Designing a minibinder against an OmpA-like outer membrane protein

The starting design is a 69-residue minibinder that lays two helices against the strands of its target, an outer membrane protein from Vibrionales with an OmpA-like transmembrane domain. Nothing here is measured: all structures and effects on binding are computer predictions.

Target: MKMQWLARVSPLLLLSATAVGAENLYVGAKVGNVTADNFAPLVESRTAIDDSDTSYGLFVGYHIVDTLAIEGGYNYLGEYDLKDIAGGSYEASSFDVVLKASGNVTDSLALYAKGGIAIYDWKANGPGVESDDSGVTPTIAFGTEYSITSAMKVGIEYQLYQDIGGVDIDSFNVALSHSF

Starting design: GLEDYVDFGKKFIKRFKKKLEEEMSAEEIAEIIQKAAAFMKALAKKLIGDENVSEDDVLDAGDDLLDAL

The predicted pose of the binder on its target:
Amino acid sequence: MKMQWLARVSPLLLLSATAVGAENLYVGAKVGNVTADNFAPLVESRTAIDDSDTSYGLFVGYHIVDTLAIEGGYNYLGEYDLKDIAGGSYEASSFDVVLKASGNVTDSLALYAKGGIAIYDWKANGPGVESDDSGVTPTIAFGTEYSITSAMKVGIEYQLYQDIGGVDIDSFNVALSHSF
Amino acid sequence: GLEDYVDFGKKFIKRFKKKLEEEMSAEEIAEIIQKAAAFMKALAKKLIGDENVSEDDVLDAGDDLLDAL
């Protein structure tokens, strides 16, 4: 039942991308592990974090040239238990805008680096700790990608976020992308 | 300015996170991808100095994307 709907709808998605001028466009998703560490000697935080969670992201990119793209994406950066507060949690998400520079090692294998900004949002929940804020921080990433087909790539990516509400976050993801 | 792009990013996170909790139709997904692609294309053209693309054009594409969320 749902599979028949997906088969009927996929051509409509391709037609929509064609209407935008999908040349040089790619979309993708990534999943992996994200680690948060609230380690700052000058911070008086009593809600220390040293934990990990599942991360995921969805991204759209546009190639300016073959080796350089601008990429935007949403990332879920995890939810973590607060050490000192039973039932307390910290959760973060970001919208990233980065430049991605890539270079081929072989015809099928490329290395890349990303750099740019992360617009982030975090919140803390729990008894006596209701807080949230948003901000901007630099982010960098490094990875590899392998061309499965002329349109599909799979890869791994390590990304760093500094100081999201006093929390350093890094992620390690497996990514899949489709080029139009 | 920069403040407008930061405001866009904050709105995007809030709306997109909420949207992911919903069941989206294929038509909704296609519209979001189309609007996101238009925004990224406008941003790329502005970045490389295309004089036919203004900052207002980029922000308008951003607003169109937010409206799809």

The binder's first helix rests on target residues including Tyr74, Phe95, Ile119 and Ser134. After a loop, its second helix crosses target Leu25, Val60, Tyr62 and Ile70. Each mutant carries substitutions in the binder and is compared with the reference, the best design up to that point.

1. Q: Isoleucine 13, in the first helix, lies against target Ser94, Phe95, Ile119, Tyr120 and Asp121. Does changing it to leucine gain or lose predicted affinity? A: It gains a great deal, and this mutant becomes the reference. Leucine gives up target Ile119 but reaches Tyr74 and Ser93, while binder Lys17 switches its salt bridge from target Glu91 to Asp121. Both side chains are equally large, so shape probably matters: leucine branches farther from the backbone.

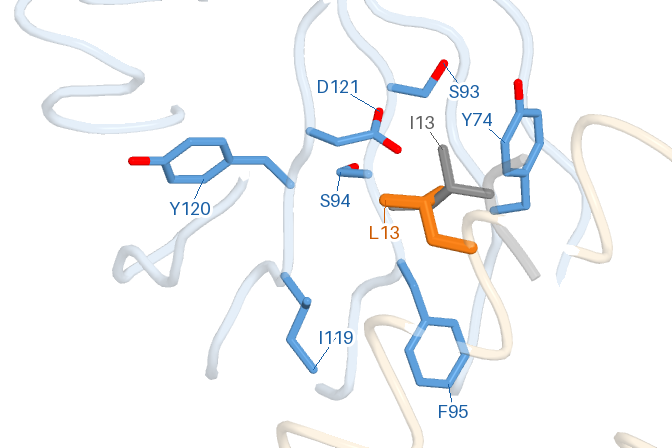
Isoleucine 13 to leucine near target Tyr74, Ser93 and Phe95, with the old side chain gray, the new one orange and target residues blue. In every panel, a dashed line is a polar contact in that particular model; the description keeps to bonds found in a majority of the models.

2. Q: Tyrosine 5 grazes target Ile119, loop glutamate 23 pairs with target Arg8, and second-helix alanine 36 brushes target Val60. Does changing them to lysine, alanine and phenylalanine, respectively, compromise predicted recognition? A: Yes, and the reference stays. The new ring meets target Val60, Gly72 and Phe95, but the salt bridge disappears, as does a backbone hydrogen bond from binder Leu20 to target Trp5. Those losses may outweigh the added packing.

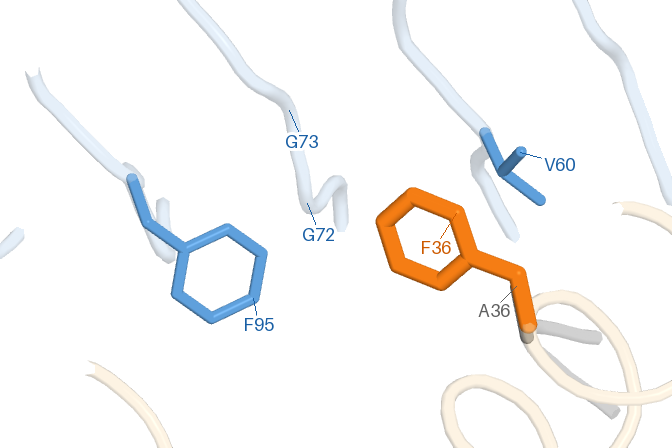
Alanine 36 to phenylalanine beside target Val60, Gly72 and Phe95.

3. Q: Phenylalanine 8 touches target Phe95, leucine 13 occupies the neighboring patch, and lysine 17 pairs with target Asp121. What is the predicted consequence of changing them to tryptophan, valine and glutamate? A: A steep decline. Tryptophan keeps its contact, but the shorter valine loses target Tyr74, Tyr120 and Asp121, and glutamate sits near the acidic target Glu91 and Asp121. Poorer filling and charge repulsion could both contribute.

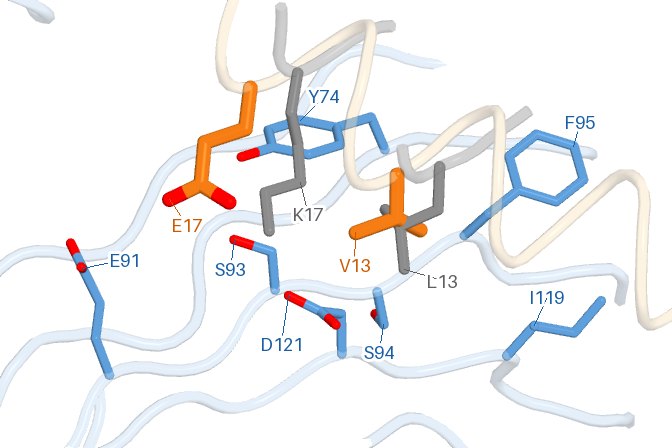
Leucine 13 to valine and lysine 17 to glutamate, with target Tyr74, Glu91, Phe95 and Asp121.

4. Q: Lysine 10 lies along target Ile119 and Ser134, and second-helix leucine 43 touches target Ile70. Does changing lysine 10 to phenylalanine and leucine 43 to glutamine gain or lose predicted affinity? A: It loses heavily, and the binder cannot be placed reliably. A rigid ring may fit poorly, or a polar amide may suit a greasy neighbor badly, but no contacts are available to decide.

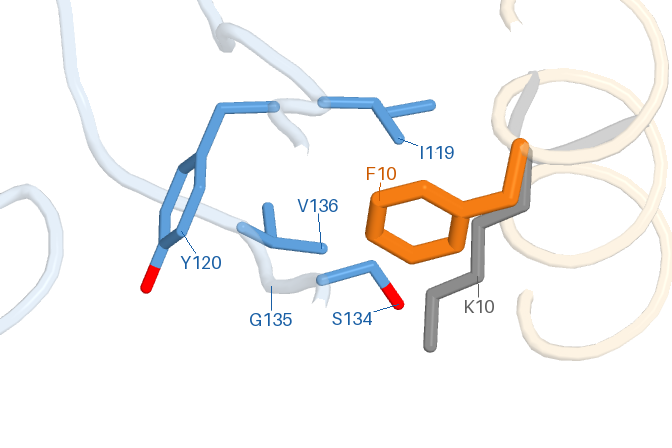
Lysine 10 to phenylalanine, overlaid on the earlier pose near target Ile119 and Ser134.

5. Q: In the second helix, glutamine 34 has no lasting partner, and methionine 40 covers target Ile70, Glu71 and Gly72. Does changing glutamine 34 to glutamate and methionine 40 to valine compromise predicted recognition? A: No, recognition improves, and both substitutions enter the reference. Valine meets target Val60, Gly61 and Ile70, while glutamate only skims target Val20. Binder Ala44 now reaches target Ile70, and binder Leu43 moves to target Val97. A compact side chain may seat the helix better, although neither substitution is tested alone.

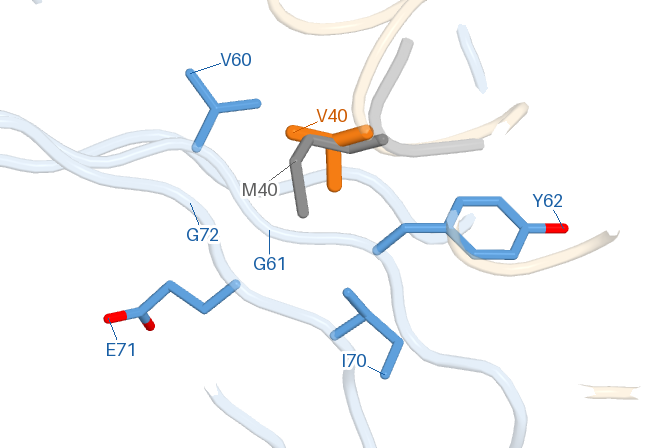
Methionine 40 to valine among target Val60, Gly61, Ile70 and Gly72.

6. Q: In the loop, lysine 19 has no regular partner, leucine 20 touches target Trp5 and Tyr74, and glutamate 23 pairs with target Arg8. What is the predicted consequence of changing them to arginine, alanine and tyrosine? A: A sharp decline, with no trustworthy placement. Removing both a hydrophobic contact and a salt bridge plausibly loosens the loop. Mutant 2 also sacrifices binder Glu23, though never in isolation.

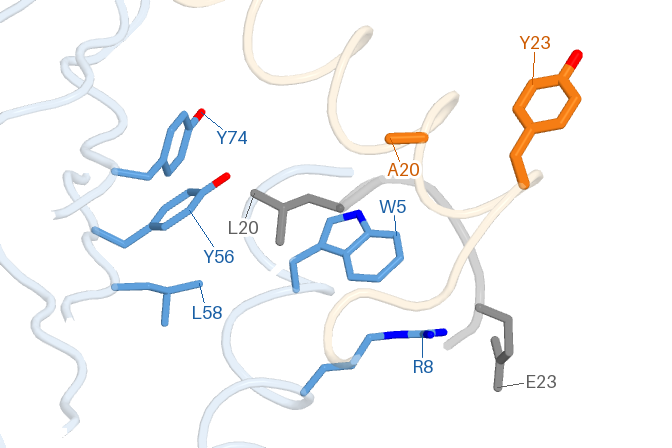
Leucine 20 to alanine and glutamate 23 to tyrosine, overlaid on the earlier pose near target Trp5, Arg8 and Tyr74.

7. Q: Lysine 10 hydrogen-bonds to target Ser134, while loop glutamate 22 makes no stable contact. Does changing lysine 10 to glutamate and glutamate 22 to aspartate gain or lose predicted affinity? A: It loses a great deal. Yet the hydrogen bond survives, the aspartate stays free, and only the contact between binder Leu43 and target Val97 goes. The contacts do not explain so large a drop.

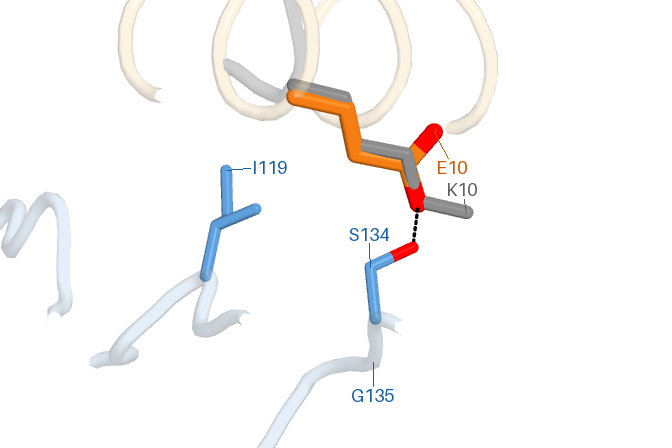
Lysine 10 to glutamate beside target Ile119, Ser134 and Gly135.

8. Q: Lysine 17 touches target Tyr74 and pairs with Asp121, leucine 20 meets target Trp5 and Tyr74, and glutamate 21 is unengaged. Does changing them to histidine, phenylalanine and proline compromise predicted recognition? A: No, it improves, and all three carry forward. Histidine hydrogen-bonds to target Tyr74, phenylalanine extends to target Tyr56 and Leu58, and proline rests on target Trp5 and Tyr56. Rings meeting this aromatic surface may repay the lost salt bridge, and proline may stiffen the loop.

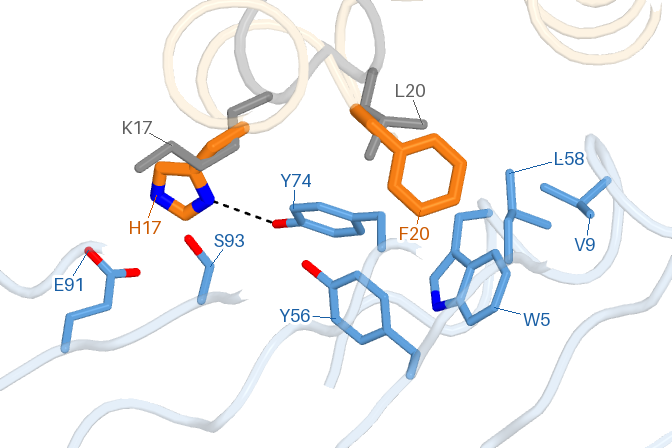
Leucine 20 to phenylalanine and lysine 17 to histidine, with target Trp5, Tyr56, Leu58 and Tyr74.

9. Q: Phenylalanine 8 contacts target Phe95, alanine 37 target Leu25, and valine 40 target Gly61 and Ile70. What is the predicted consequence of changing them to isoleucine, valine and leucine? A: A severe decline, leaving the binder's position uncertain. All three remain hydrophobic, so shape is the likelier cause: extra bulk may lift the second helix, or the missing ring may weaken the first helix's hold.

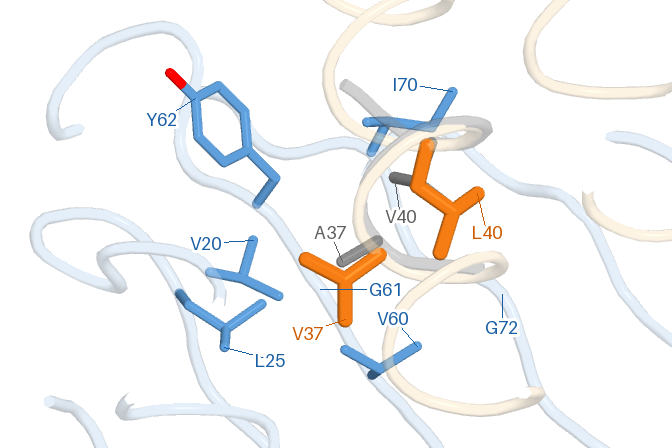
Valine 40 to leucine and alanine 37 to valine, near target Leu25, Val60 and Ile70.

10. Q: Tyrosine 5 just brushes target Ile119, and alanine 26, at the start of the second helix, touches target Leu12. Does changing both to isoleucine gain or lose predicted affinity? A: Neither; it is about unchanged, and the reference stays. Binder Ile5 makes the same glancing contact, and binder Ile26 has no consistent partner. Both positions appear peripheral.

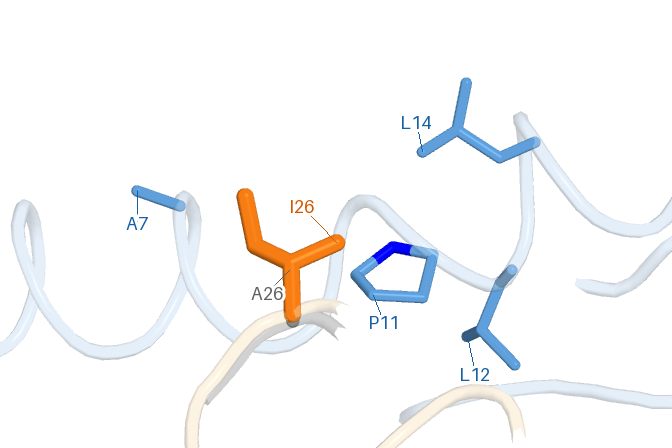
Alanine 26 to isoleucine near target Pro11 and Leu12.

11. Q: In the first helix, phenylalanine 12 meets target Phe95, and phenylalanine 16 meets target Tyr74. Does changing both to tyrosine compromise predicted recognition? A: Yes, severely. Both rings keep their partners, and binder Tyr12 adds target Tyr74, but binder His17 loses its hold on target Tyr74 and Tyr76. The added hydroxyls may be costly to bury or may displace the histidine.

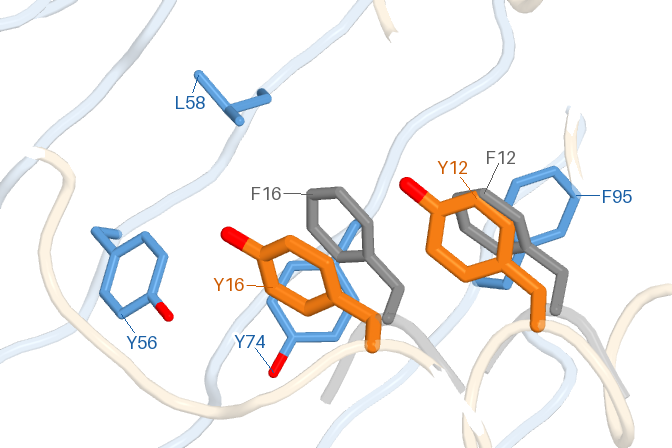
Phenylalanines 12 and 16 to tyrosine, with target Tyr74 and Phe95.

12. Q: In the second helix, isoleucine 33 touches target Leu13, Ser16 and Val27, while lysine 45 grazes target Tyr62. What is the predicted consequence of changing isoleucine 33 to valine and lysine 45 to glutamate? A: A large decline. Valine retains only target Val27, glutamate stays marginal, and binder Lys41 loses a hydrogen bond to the backbone of target Gly21. Valine may be too short to reach the target's helix, though the charge reversal could also matter.

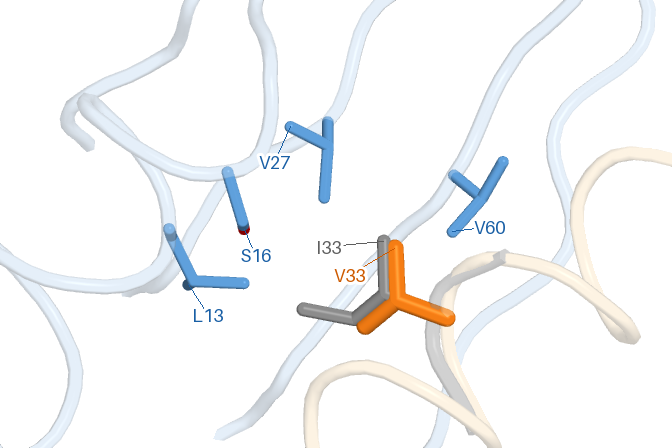
Isoleucine 33 to valine beside target Leu13, Ser16 and Val27.

13. Q: Phenylalanine 16 touches target Tyr74, and phenylalanine 20 spans target Trp5, Tyr56, Leu58 and Tyr74. Does changing phenylalanine 16 to isoleucine and phenylalanine 20 to histidine gain or lose predicted affinity? A: It gains, giving a new reference. Binder His20 merely skims target Met1, but binder Ile16 contacts target Tyr74 and Trp5, making a backbone hydrogen bond to the latter. Binder Phe12 gains target Tyr74, and binder His17 shifts its hydrogen bond to target Asp121. Smaller side chains may let the neighbors settle more snugly.

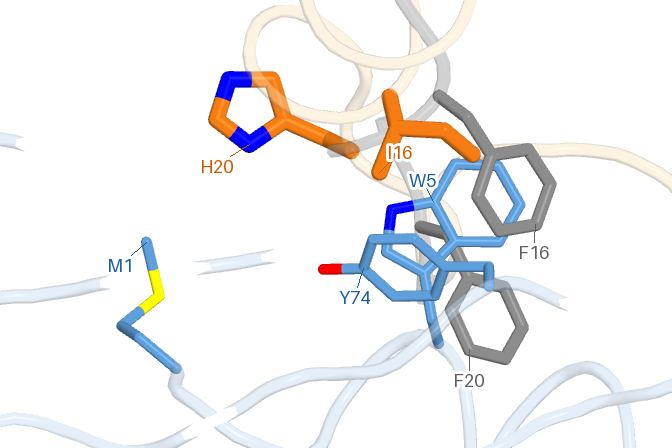
Phenylalanine 20 to histidine and phenylalanine 16 to isoleucine, with the old binder overlaid on the new pose near target Met1, Trp5 and Tyr74.

14. Q: Glycine 9 lightly touches target Phe95 and Ile119, phenylalanine 12 meets target Tyr74 and Phe95, and second-helix isoleucine 29 meets target Arg8, Val9 and Leu12. Does changing them to aspartate, tyrosine and leucine compromise predicted recognition? A: Yes, greatly. The binder shifts, its Asp9 and Tyr12 find no steady partners, and its Leu29 keeps only target Leu12. Binder Lys14 gains a salt bridge to target Asp132, but polar groups facing a hydrophobic patch may cost more.

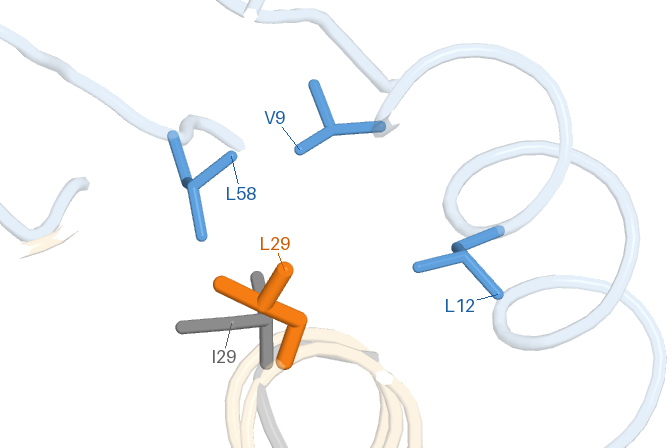
Isoleucine 29 to leucine, with the old binder overlaid on the new pose near target Val9 and Leu12.

15. Q: Phenylalanine 8 and leucine 13 both contact target Phe95, and loop serine 25 grazes target Arg8. What is the predicted consequence of changing them to glutamate, phenylalanine and aspartate? A: A steep decline, with no dependable binding arrangement. A charge probably suits the aromatic partner poorly, and a ring may overfill leucine's place.

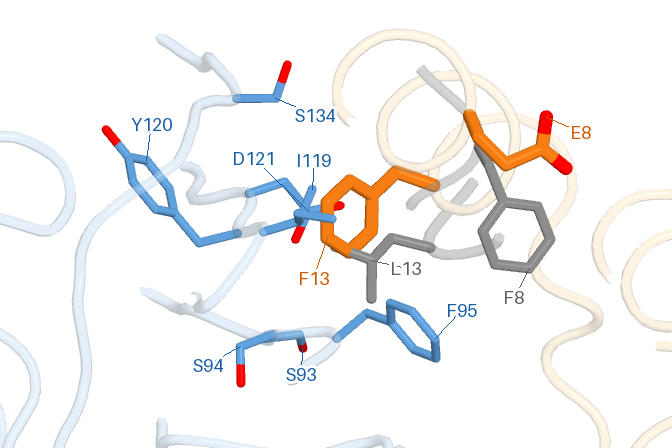
Leucine 13 to phenylalanine and phenylalanine 8 to glutamate, overlaid on the earlier pose near target Ser93, Phe95 and Ile119.

16. Q: Leucine 13 nestles among target Tyr74, Phe95, Tyr120 and their neighbors, and alanine 26 touches target Leu12. Does changing leucine 13 to lysine and alanine 26 to methionine gain or lose predicted affinity? A: It loses heavily, and no convincing complex emerges. Since mutant 10 tolerates a larger residue at binder position 26, burying lysine's charge is the likelier problem, even with target Asp121 nearby.

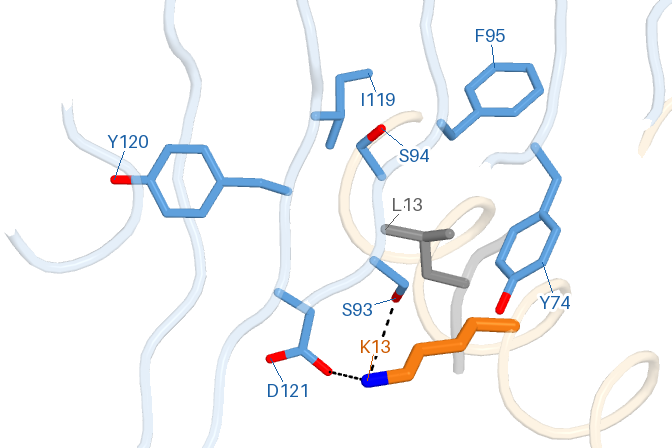
Leucine 13 to lysine among target Tyr74, Phe95, Tyr120 and Asp121.

17. Q: Phenylalanine 12 and leucine 13 share target Tyr74 and Phe95. Does changing phenylalanine 12 to isoleucine and leucine 13 to arginine compromise predicted recognition? A: Yes, severely, and the placement is again unreliable. Losing a ring while adding a bulky charge probably disrupts this hydrophobic cluster.

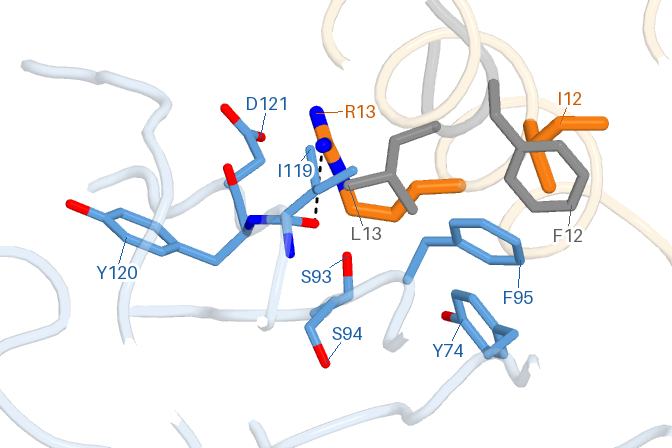
Leucine 13 to arginine and phenylalanine 12 to isoleucine, with target Tyr74, Phe95 and Asp121.

Mutant 13 is the best overall, predicted to bind far better than the starting design, with a confidently modelled interface. It carries Leu13, Ile16, His17, His20, Pro21, Glu34 and Val40.

Final design: GLEDYVDFGKKFLKRIHKKHPEEMSAEEIAEIIEKAAAFVKALAKKLIGDENVSEDDVLDAGDDLLDAL

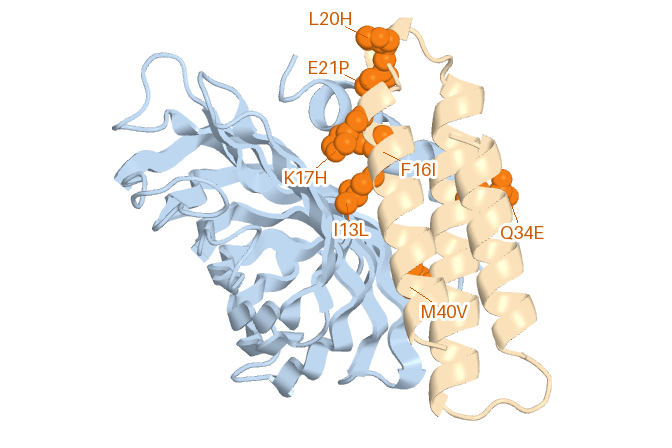
The final complex, with the target pale blue, the binder pale orange and side chains that differ from the start as orange spheres.

The predictions favor a well-shaped hydrophobic face against target Tyr74 and Phe95. Leucine at binder position 13 has the firmest support, being the only substitution tested alone. The favored design flanks it with phenylalanines at 8 and 12, isoleucine at 16, lysine at 10 near target Ser134, and histidine at 17 bonding to target Asp121. Binder Pro21 meets target Trp5 and Arg8. In the second helix, the predictions favor isoleucines at 29 and 33 against the target's helical segment, and compact Ala37 and Val40 against its strands.

The predictions disfavor charge or a different size at binder position 13, tyrosine at 12, acidic residues at 8, 9, 10 or 17, extra bulk at 37 and 40, and loss of Glu23. Each warning comes from combined substitutions, so individual blame remains uncertain.